Design review of a nanobody against DNA polymerase mu

A phenylalanine on a helical face of DNA polymerase mu is the landmark of this site, with leucines nearby and arginine, lysine and small polar side chains around them. The target sequence comes from a therian mammal and may represent a single domain. The structures here are all predicted, and every change in binding is a computer model's judgment of them, with nothing measured.

Target: GTPPSTRFPGVAIYLVEPRMGRSRRAFLTGLARSKGFRVLDACSSEATHVVMEETSAEEAVSWQERRMAAAPPGCTPPALLDISWLTESLGAGQPVPVECRHRLE

Starting nanobody: QVQLQESGGGLVQAGGSLRLSCAGSGRLYGLDIMAWFRQAPGKEREFVSSITKSDGKTVYRDSVKGRFTIARDNAANAVYLQMNSLKPEDTAVYYCAALQVRTSEYYWGQGTQVTVSS

Folding the sequences together gives this model.
């Protein structure tokens, strides 16, 4: 079938798996795509919003350092966000502004 | 704890209809989004439909638009899926799901089998 249209330019979401679990990630991905969000299947330099659950600032920074080591030069690092940014955006049906409470770092 | 229970699945001929129900038990206040997903054998669980409590907005997977209708009973914290013009490719286990936005808690039901024979 045809890929769903995305509605929010500049928002490309990657959901980090280890703490989230397969069922929850599938639920959030399916719901987000249905509302017009672009959700990436794999981590790539296109990601703008990286969403993690139950992840410390130290863990988030370590994850990003490993990713940036493999990324092409000049890539803009994504926002590293708690799951609450995503669930609030889903409730609103559009991306909510990123607040300090959403940031992992 | 919140528990979701689906009912209404079964065997139906192509072109037929079924109505799935999902009722919750436990503390069900604050379920902001309720949804249906399905999983066919050998496939990943896929989104079917959702309804948002705050504004009543509904969303459907493209392949079910015009055939399936999601509805919510706010008083009962229950959700229904009316499935019309059923096709063999709709055969799957159907799962009810819910999200509480404030806590980021989510819930799955146990699933109900829908089988559409040709």
């Amino acid at each position: 079938g045809t890929p769903p249209s995305t509605r929010f330019p500049g928002v490309a979401i990657y959901l980090v798996e280890p703490r989230m679990g397969r069922s929850r990630r599938a639920f959030l991905t399916g719901l987000a795509r249905s509302k017009g969000f672009r959700v990436l299947d794999a981590c790539s330099s296109e990601a703008t919003h990286v969403v993690m659950e139950e992840t410390s600032a130290e863990e988030a920074v370590s994850w990003q350092e490993r990713r940036m080591a493999a990324a092409p030069p000049g890539c803009t690092p994504p926002a590293l966000l708690d799951i609450s940014w995503l669930t609030e955006s889903l409730g609103a049906g559009q991306p909510v502004p990123v607040e300090c409470r959403h940031r992992l770092e | 704890q919140v528990q979701l229970q689906e009912s209404g699945g079964g065997l139906v001929q192509a072109g037929g209809s079924l109505r799935l129900s999902c009722a919750g038990s436990g503390r069900l206040y604050g379920l902001d989004i309720m949804a249906w997903f399905r999983q066919a054998p050998g496939k990943e669980r896929e989104f079917v439909s959702s309804i948002t409590k705050s504004d009543g907005k509904t969303v459907y997977r493209d392949s079910v638009k015009g055939r399936f209708t999601i509805a919510r009973d706010n008083a009962a914290n229950a959700v229904y899926l009316q499935m019309n013009s059923l096709k063999p490719e709709d055969t799957a286990v159907y799962y009810c799901a819910a999200l509480q936005v404030r806590t980021s808690e989510y819930y799955w039901g146990q699933g109900t089998q829908v089988t559409v024979s040709s």

Residues are numbered sequentially along each chain, not by an antibody scheme, and every swap is in the binder. At the start, the target's Phe27 is surrounded by the binder's framework residues Phe37 and Trp108 and its CDR3 residues Ala97, Leu99 and Tyr106. CDR2 lies by the target's Ser34 and Lys35. The starting design serves as the current lead until a mutant outranks it.

The mutant with S54R in CDR2 and S104L in CDR3 is expected to bind far more weakly than the current lead. The binder's Ser54 only grazes the target's Gly91, whereas its Ser104 hydrogen-bonds to the target's Thr87 and, through the backbone, to Arg24. Leucine has no hydroxyl to offer Thr87, but the mutant has no reliable pose and neither swap can be singled out.

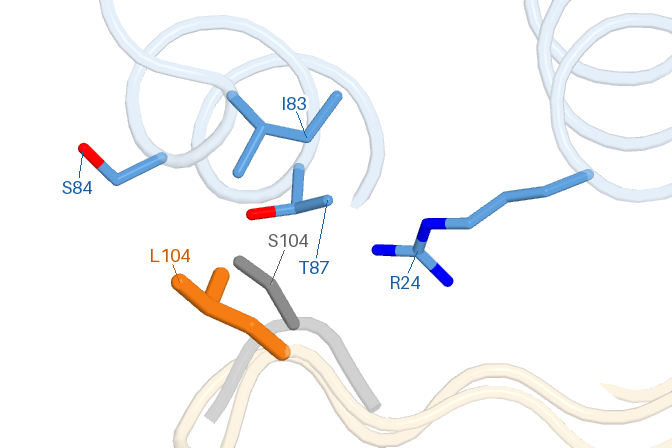
S104L beside the target's Arg24, Ile83, Ser84 and Thr87, with the old side chain gray, the new one orange and target residues blue. Throughout, dashed lines are the polar contacts of just the one model drawn; the text counts only contacts that most of the models share.

I33K, in CDR1, is dropped, with much poorer predicted binding. The binder's Ile33 rests against the target's Leu31 and Leu90, and the model cannot place the lysine mutant with confidence. A positive charge may be unwelcome so near the target's Lys35.

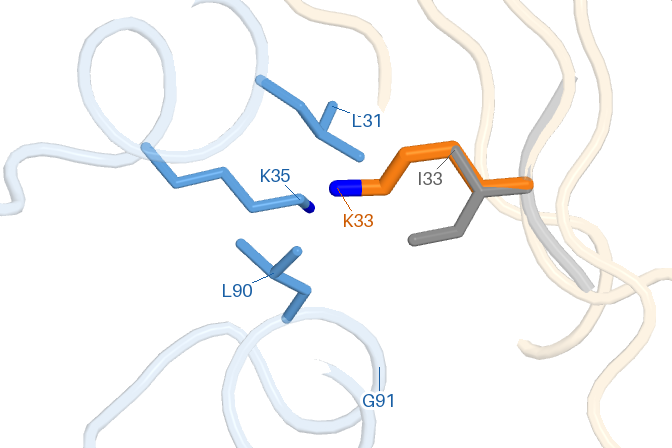
I33K laid onto the earlier design's pose, with the target's Leu31, Lys35, Leu90 and Gly91.

Relative to the current lead, E105D in CDR3 is predicted to bind better, and it is carried forward. Glutamate and aspartate both merely brush the target's Arg24. The side chain gets shorter and keeps its charge, but the contacts do not explain the gain.

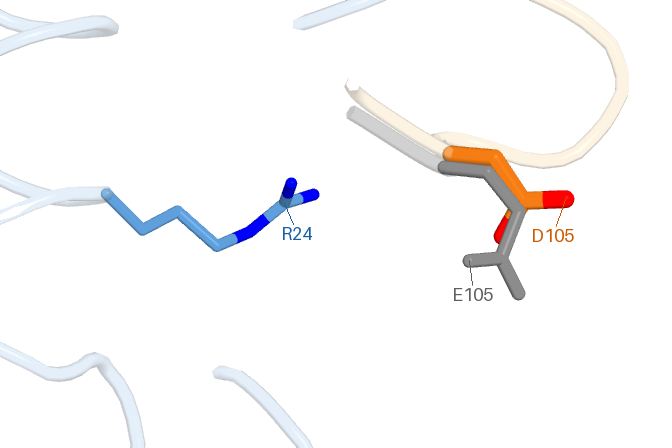
E105D next to the target's Arg24.

Scoring of S54Q with S104L places the mutant far below the current lead. Again no dependable pose emerges to replace the serines' contacts, at the target's Gly91 and at Arg24 and Thr87. The shared leucine is the natural suspect, although both mutants also enlarge binder position 54.

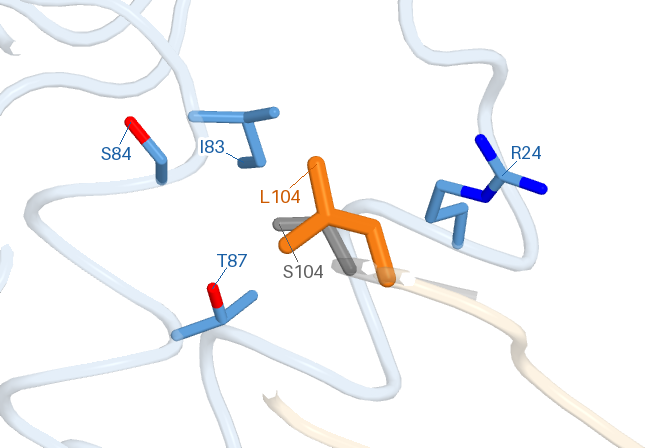
S104L among the target's Arg24, Ile83, Ser84 and Thr87.

For D55N with V59T, both in CDR2, the predicted change in binding is an increase, and both swaps join the lead. Binder position 55 makes no lasting target contact either way. Threonine at 59 keeps valine's branched shape and its packing against the target's Ser34, and adds a hydrogen bond to that serine. This is a plausible source of the gain, though the swaps are not tested separately.

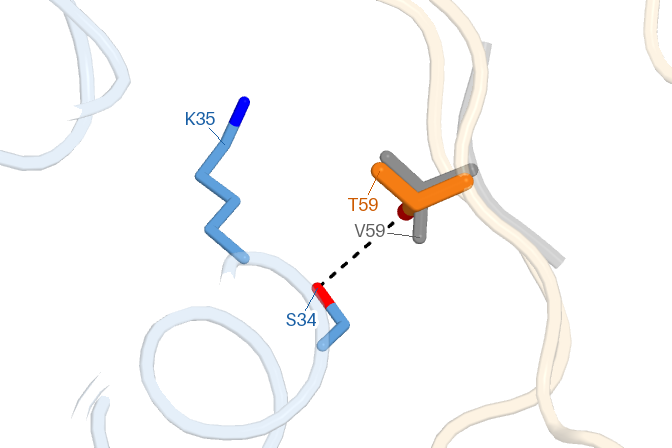
V59T with the target's Ser34 and Lys35.

The D105N mutant is expected to bind on par with the current lead, which stays in place. Asparagine skims the target's Arg24 just as aspartate does, suggesting that the negative charge contributes little.

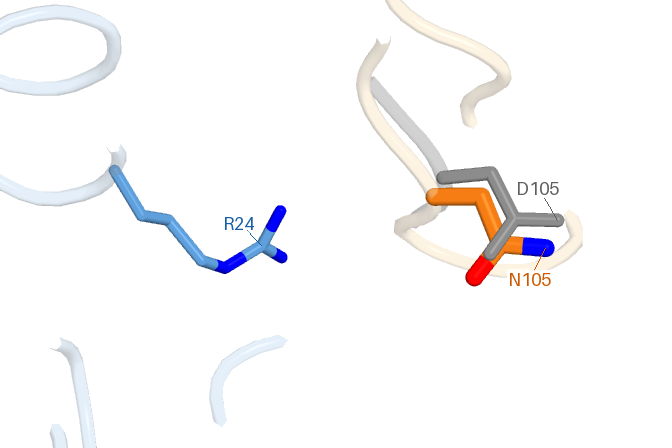
D105N next to the target's Arg24.

Y106I, in CDR3, is a keeper, predicted to bind better, and becomes the current lead. The tyrosine lies against the target's Arg24 and Phe27 and hydrogen-bonds to the Arg24 backbone. Isoleucine gives up that bond, keeps the packing and also reaches the target's Leu28. Meanwhile the binder's Trp108 goes from hydrogen bonding with the target's Ser23 to packing against it. A compact, branched hydrophobe seems to fit this spot better than a flat ring.

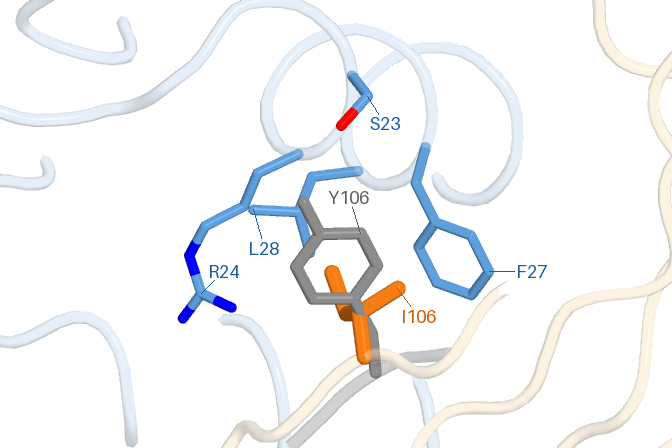
Y106I among the target's Ser23, Arg24, Phe27 and Leu28.

Relative to the current lead, I33E is predicted to bind about the same, and it is not adopted. Glutamate keeps isoleucine's contact with the target's Leu31, loses Leu90 and forms a salt bridge with Lys35. Elsewhere, the binder's Glu44 loses its salt bridge to the target's Arg22, and its Val101 loses a backbone hydrogen bond to Thr87. The gains and losses may cancel, and the contrast with I33K fits the idea that Lys35 determines which charge is tolerated.

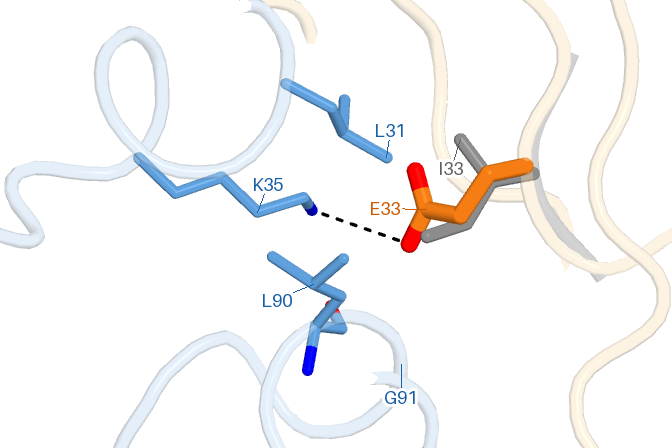
I33E with the target's Leu31, Lys35, Leu90 and Gly91.

Scoring puts A97S with I106F, both in CDR3, below the current lead. Serine touches the target's Phe27 as alanine does, but brings a hydroxyl to a nonpolar contact. Phenylalanine retains Arg24 and Phe27 while losing Leu28, and the binder's Trp108 returns to hydrogen bonding with the target's Ser23. Either swap could be responsible.

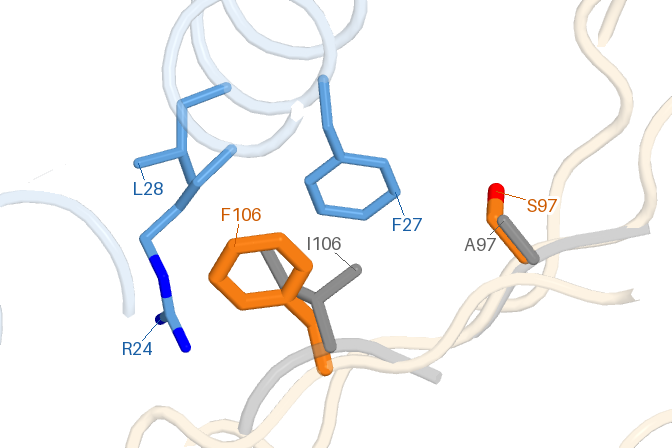
I106F and A97S with the target's Arg24, Phe27 and Leu28.

For S104Q, the computed change in binding is essentially none, so the lead stands. Glutamine keeps the backbone hydrogen bond to the target's Arg24 and the packing against Ile83 and Thr87, and trades serine's hydrogen bond to Thr87 for contact with Ser84. The position apparently has room for a longer polar side chain, so size or the missing hydroxyl alone is unlikely to explain the S104L mutants.

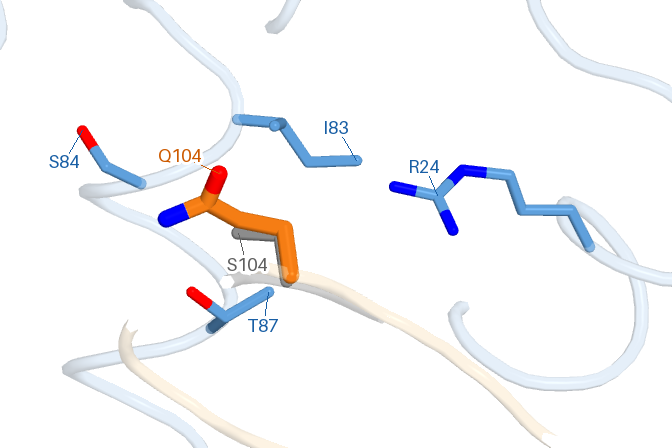
S104Q among the target's Arg24, Ile83, Ser84 and Thr87.

The mutant combining A98L and L99F in CDR3 is expected to bind much more weakly than the current lead. Binder position 98 loses its faint contact with the target's Phe27. Leu99 spans the target's Phe27, Thr87 and Leu90, and phenylalanine exchanges Leu90 for Leu28. The binder's Ser104 gains a hydrogen bond to Arg24, but its Ile33 comes off Leu90 and its Val101 stops packing against Thr87 and Glu88. The added bulk of one or both swaps may pry this side of the interface open.

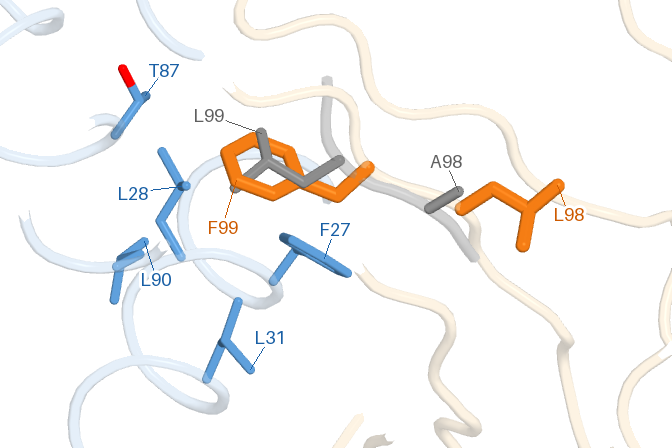
L99F and A98L with the target's Phe27, Leu28, Leu31, Thr87 and Leu90.

D105R brings no real gain or loss in predicted binding and is set aside. Arginine, like aspartate, hardly meets the target's Arg24, although the backbone bond from the binder's Val101 to the target's Thr87 disappears. With even a charge reversal tolerated, attraction to Arg24 is an unlikely explanation for the earlier benefit of E105D.

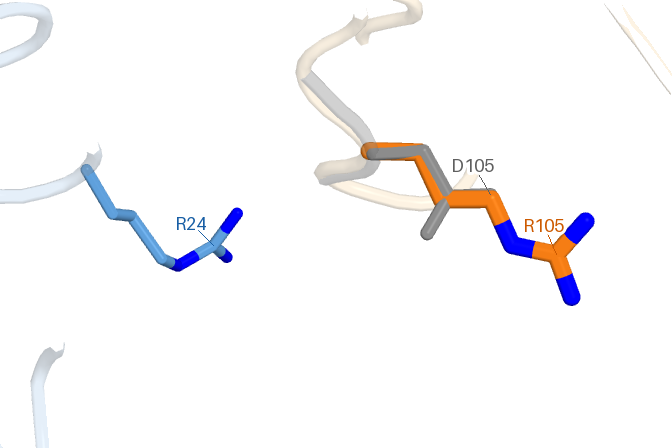
D105R next to the target's Arg24.

Relative to the current lead, T52E in CDR2 with V101Q in CDR3 is predicted to bind far worse. Glutamate turns threonine's hydrogen bond with the target's Lys35 into a salt bridge. Glutamine still touches the target's Thr87 but loses valine's backbone bond to it and its packing against Glu88. The binder's Ile33 and Leu99 both leave Leu90, and its Thr59 no longer bonds to Ser34. Whichever swap causes these losses, the new salt bridge does not appear to make up for them.

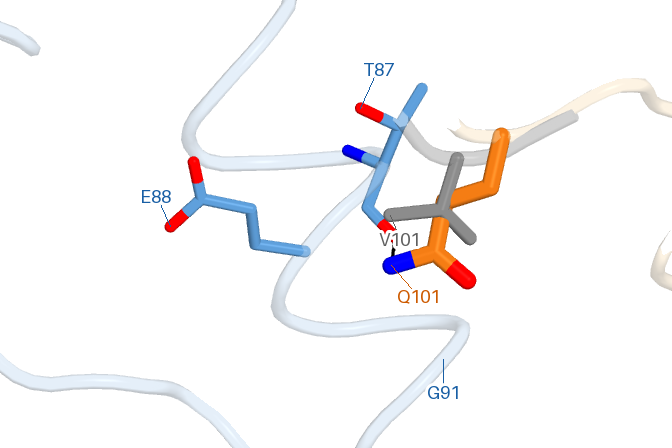
V101Q with the target's Thr87, Glu88 and Gly91.

Scoring of T59L with I106P ranks it far beneath the current lead, with no trustworthy pose. Leucine cannot make threonine's hydrogen bond to the target's Ser34. Proline constrains the CDR3 backbone where isoleucine meets the target's Arg24, Phe27 and Leu28. Either could be damaging.

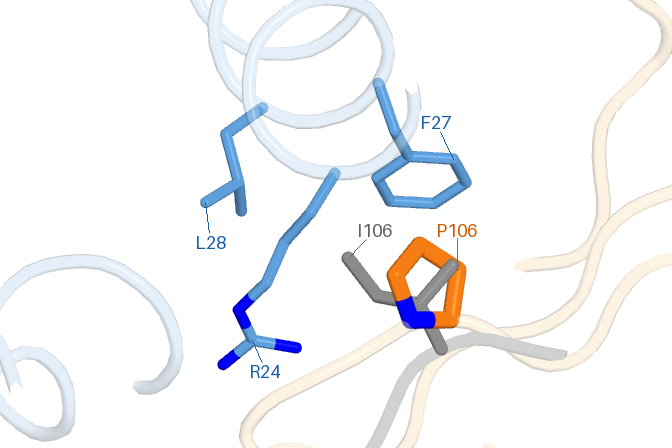
I106P laid onto the earlier design's pose, with the target's Arg24, Phe27 and Leu28.

For I106S, the predicted change in binding is a decrease. Serine hydrogen-bonds to the target's Arg24 and still touches Phe27, but no longer packs against Arg24 or Leu28. The binder's Phe37 picks up the target's Gly30 and its Trp108 bonds to Ser23, while its Glu44 parts from Arg22 and its Thr59 from Ser34. A small polar side chain probably leaves this spot underfilled.

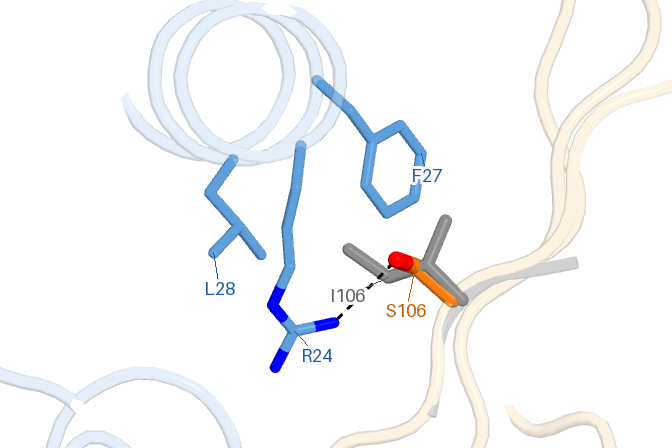
I106S with the target's Arg24, Phe27 and Leu28.

The A35V mutant, altered in CDR1, is expected to bind about as well as the current lead, and it is not kept. Alanine scarcely reaches the target's Phe27, whereas valine packs against both Phe27 and Leu31. That gain may be offset at the binder's Ser104, which adds a hydrogen bond to the target's Arg24 but loses its bond and packing with Thr87.

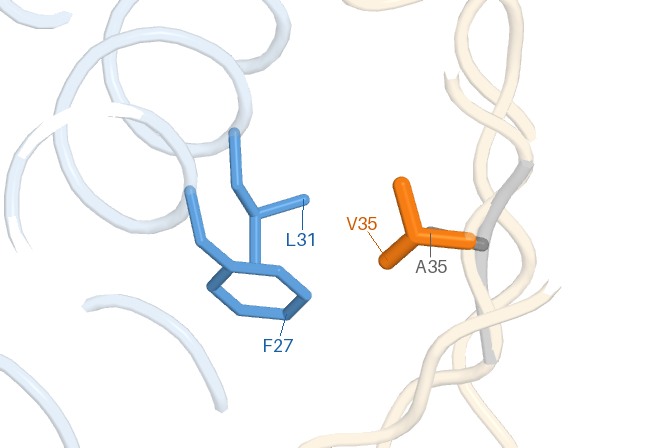
A35V with the target's Phe27 and Leu31.

T52L with L99Y is dropped, with far weaker binding predicted. Leucine at 52 forfeits the hydrogen bond to the target's Lys35. Tyrosine at 99 stays on Phe27 but meets Leu28 and Leu31 in place of Thr87 and Leu90. The binder's Ser104 gains a bond to Arg24, while its Ile33 loses Leu90, its Phe47 loses Leu31 and its Thr59 loses the bond to Ser34. As with L99F, a ring at 99 coincides with losing Leu90, though neither ring is tested alone.

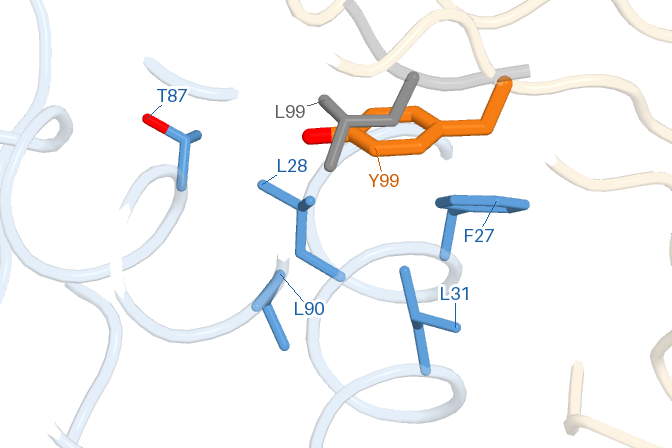
L99Y with the target's Phe27, Leu28, Leu31, Thr87 and Leu90.

Relative to the current lead, S50P in CDR2 is predicted to bind worse. Serine lightly touches the target's Leu31 and Ser34, and proline packs more firmly against Leu31. However, the hydrogen bonds from the binder's Thr59 to Ser34 and from its Val101 backbone to Thr87 both vanish. Proline may distort the strand that supports CDR2.

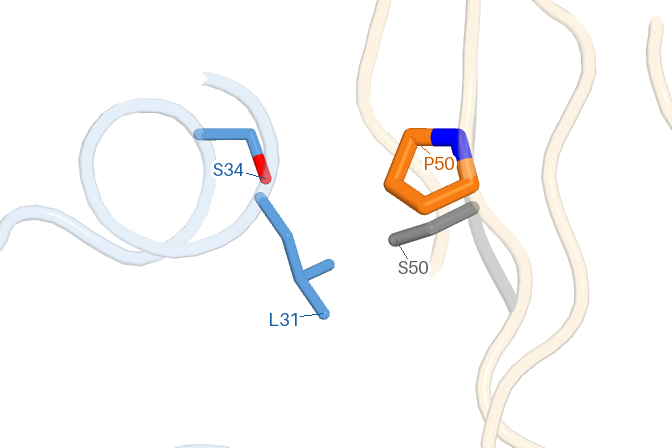
S50P with the target's Leu31 and Ser34.

Scoring of I106F alone places it far below the current lead. The ring keeps isoleucine's contacts with the target's Arg24, Phe27 and Leu28 and adds Ile83 and Thr87, while the binder's Glu44 loses its salt bridge to Arg22. The extra contacts may reflect crowding. This swap is enough to lower predicted binding without A97S, although the contacts do not explain why the pair fares less badly.

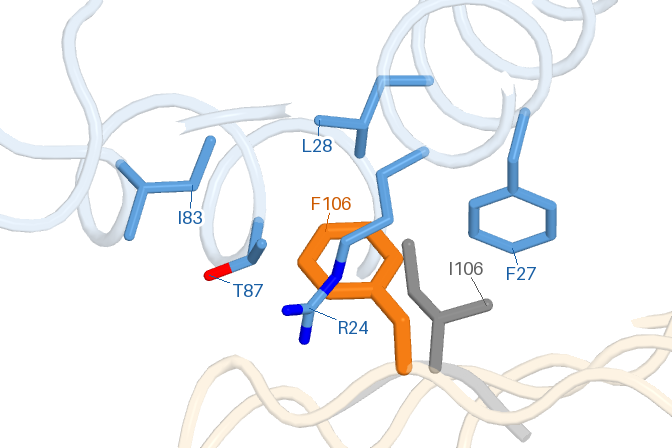
I106F among the target's Arg24, Phe27, Leu28, Ile83 and Thr87.

The best design overall carries D55N, V59T, E105D and Y106I. It is predicted to bind far better than the starting nanobody, and its modelled interface is confident.

Final nanobody: QVQLQESGGGLVQAGGSLRLSCAGSGRLYGLDIMAWFRQAPGKEREFVSSITKSNGKTTYRDSVKGRFTIARDNAANAVYLQMNSLKPEDTAVYYCAALQVRTSDIYWGQGTQVTVSS

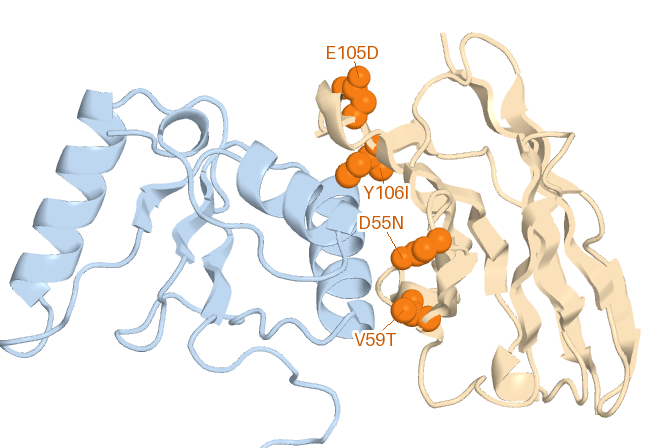
The whole final complex, with the target pale blue, the binder pale orange and the side chains that differ from the start as orange spheres.

Against this target, the predictions favor a close nonpolar fit around Phe27, supplied by the binder's Phe37, Ala97, Leu99, Ile106 and Trp108. The clearest preference is at binder position 106, where isoleucine outranks tyrosine, phenylalanine and serine. They also favor keeping the target's Leu31 and Leu90 covered, as the binder's Ile33, Phe47 and Leu99 do between them. Every posed mutant in which position 99 leaves Leu90 ranks far worse, though each carries two swaps.

Around that core, the modelled interface uses small hydrogen-bonding side chains: the binder's Thr52 for the target's Lys35, Thr59 for Ser34 and Ser104 for Thr87, with glutamine also tolerated at 104. The binder's Val101 lies against Thr87 and Glu88, and its Glu44 pairs with Arg22. Aspartate beats glutamate at binder position 105, but charge there seems to matter little.

The predictions argue against lysine at binder position 33, proline at 50 and a ring or serine at 106. On the weaker evidence of paired swaps, they also discourage aromatics at 99, leucine at 104 and larger side chains at 52. A new salt bridge or extra packing tends to bring no predicted benefit when it costs contacts elsewhere in the site.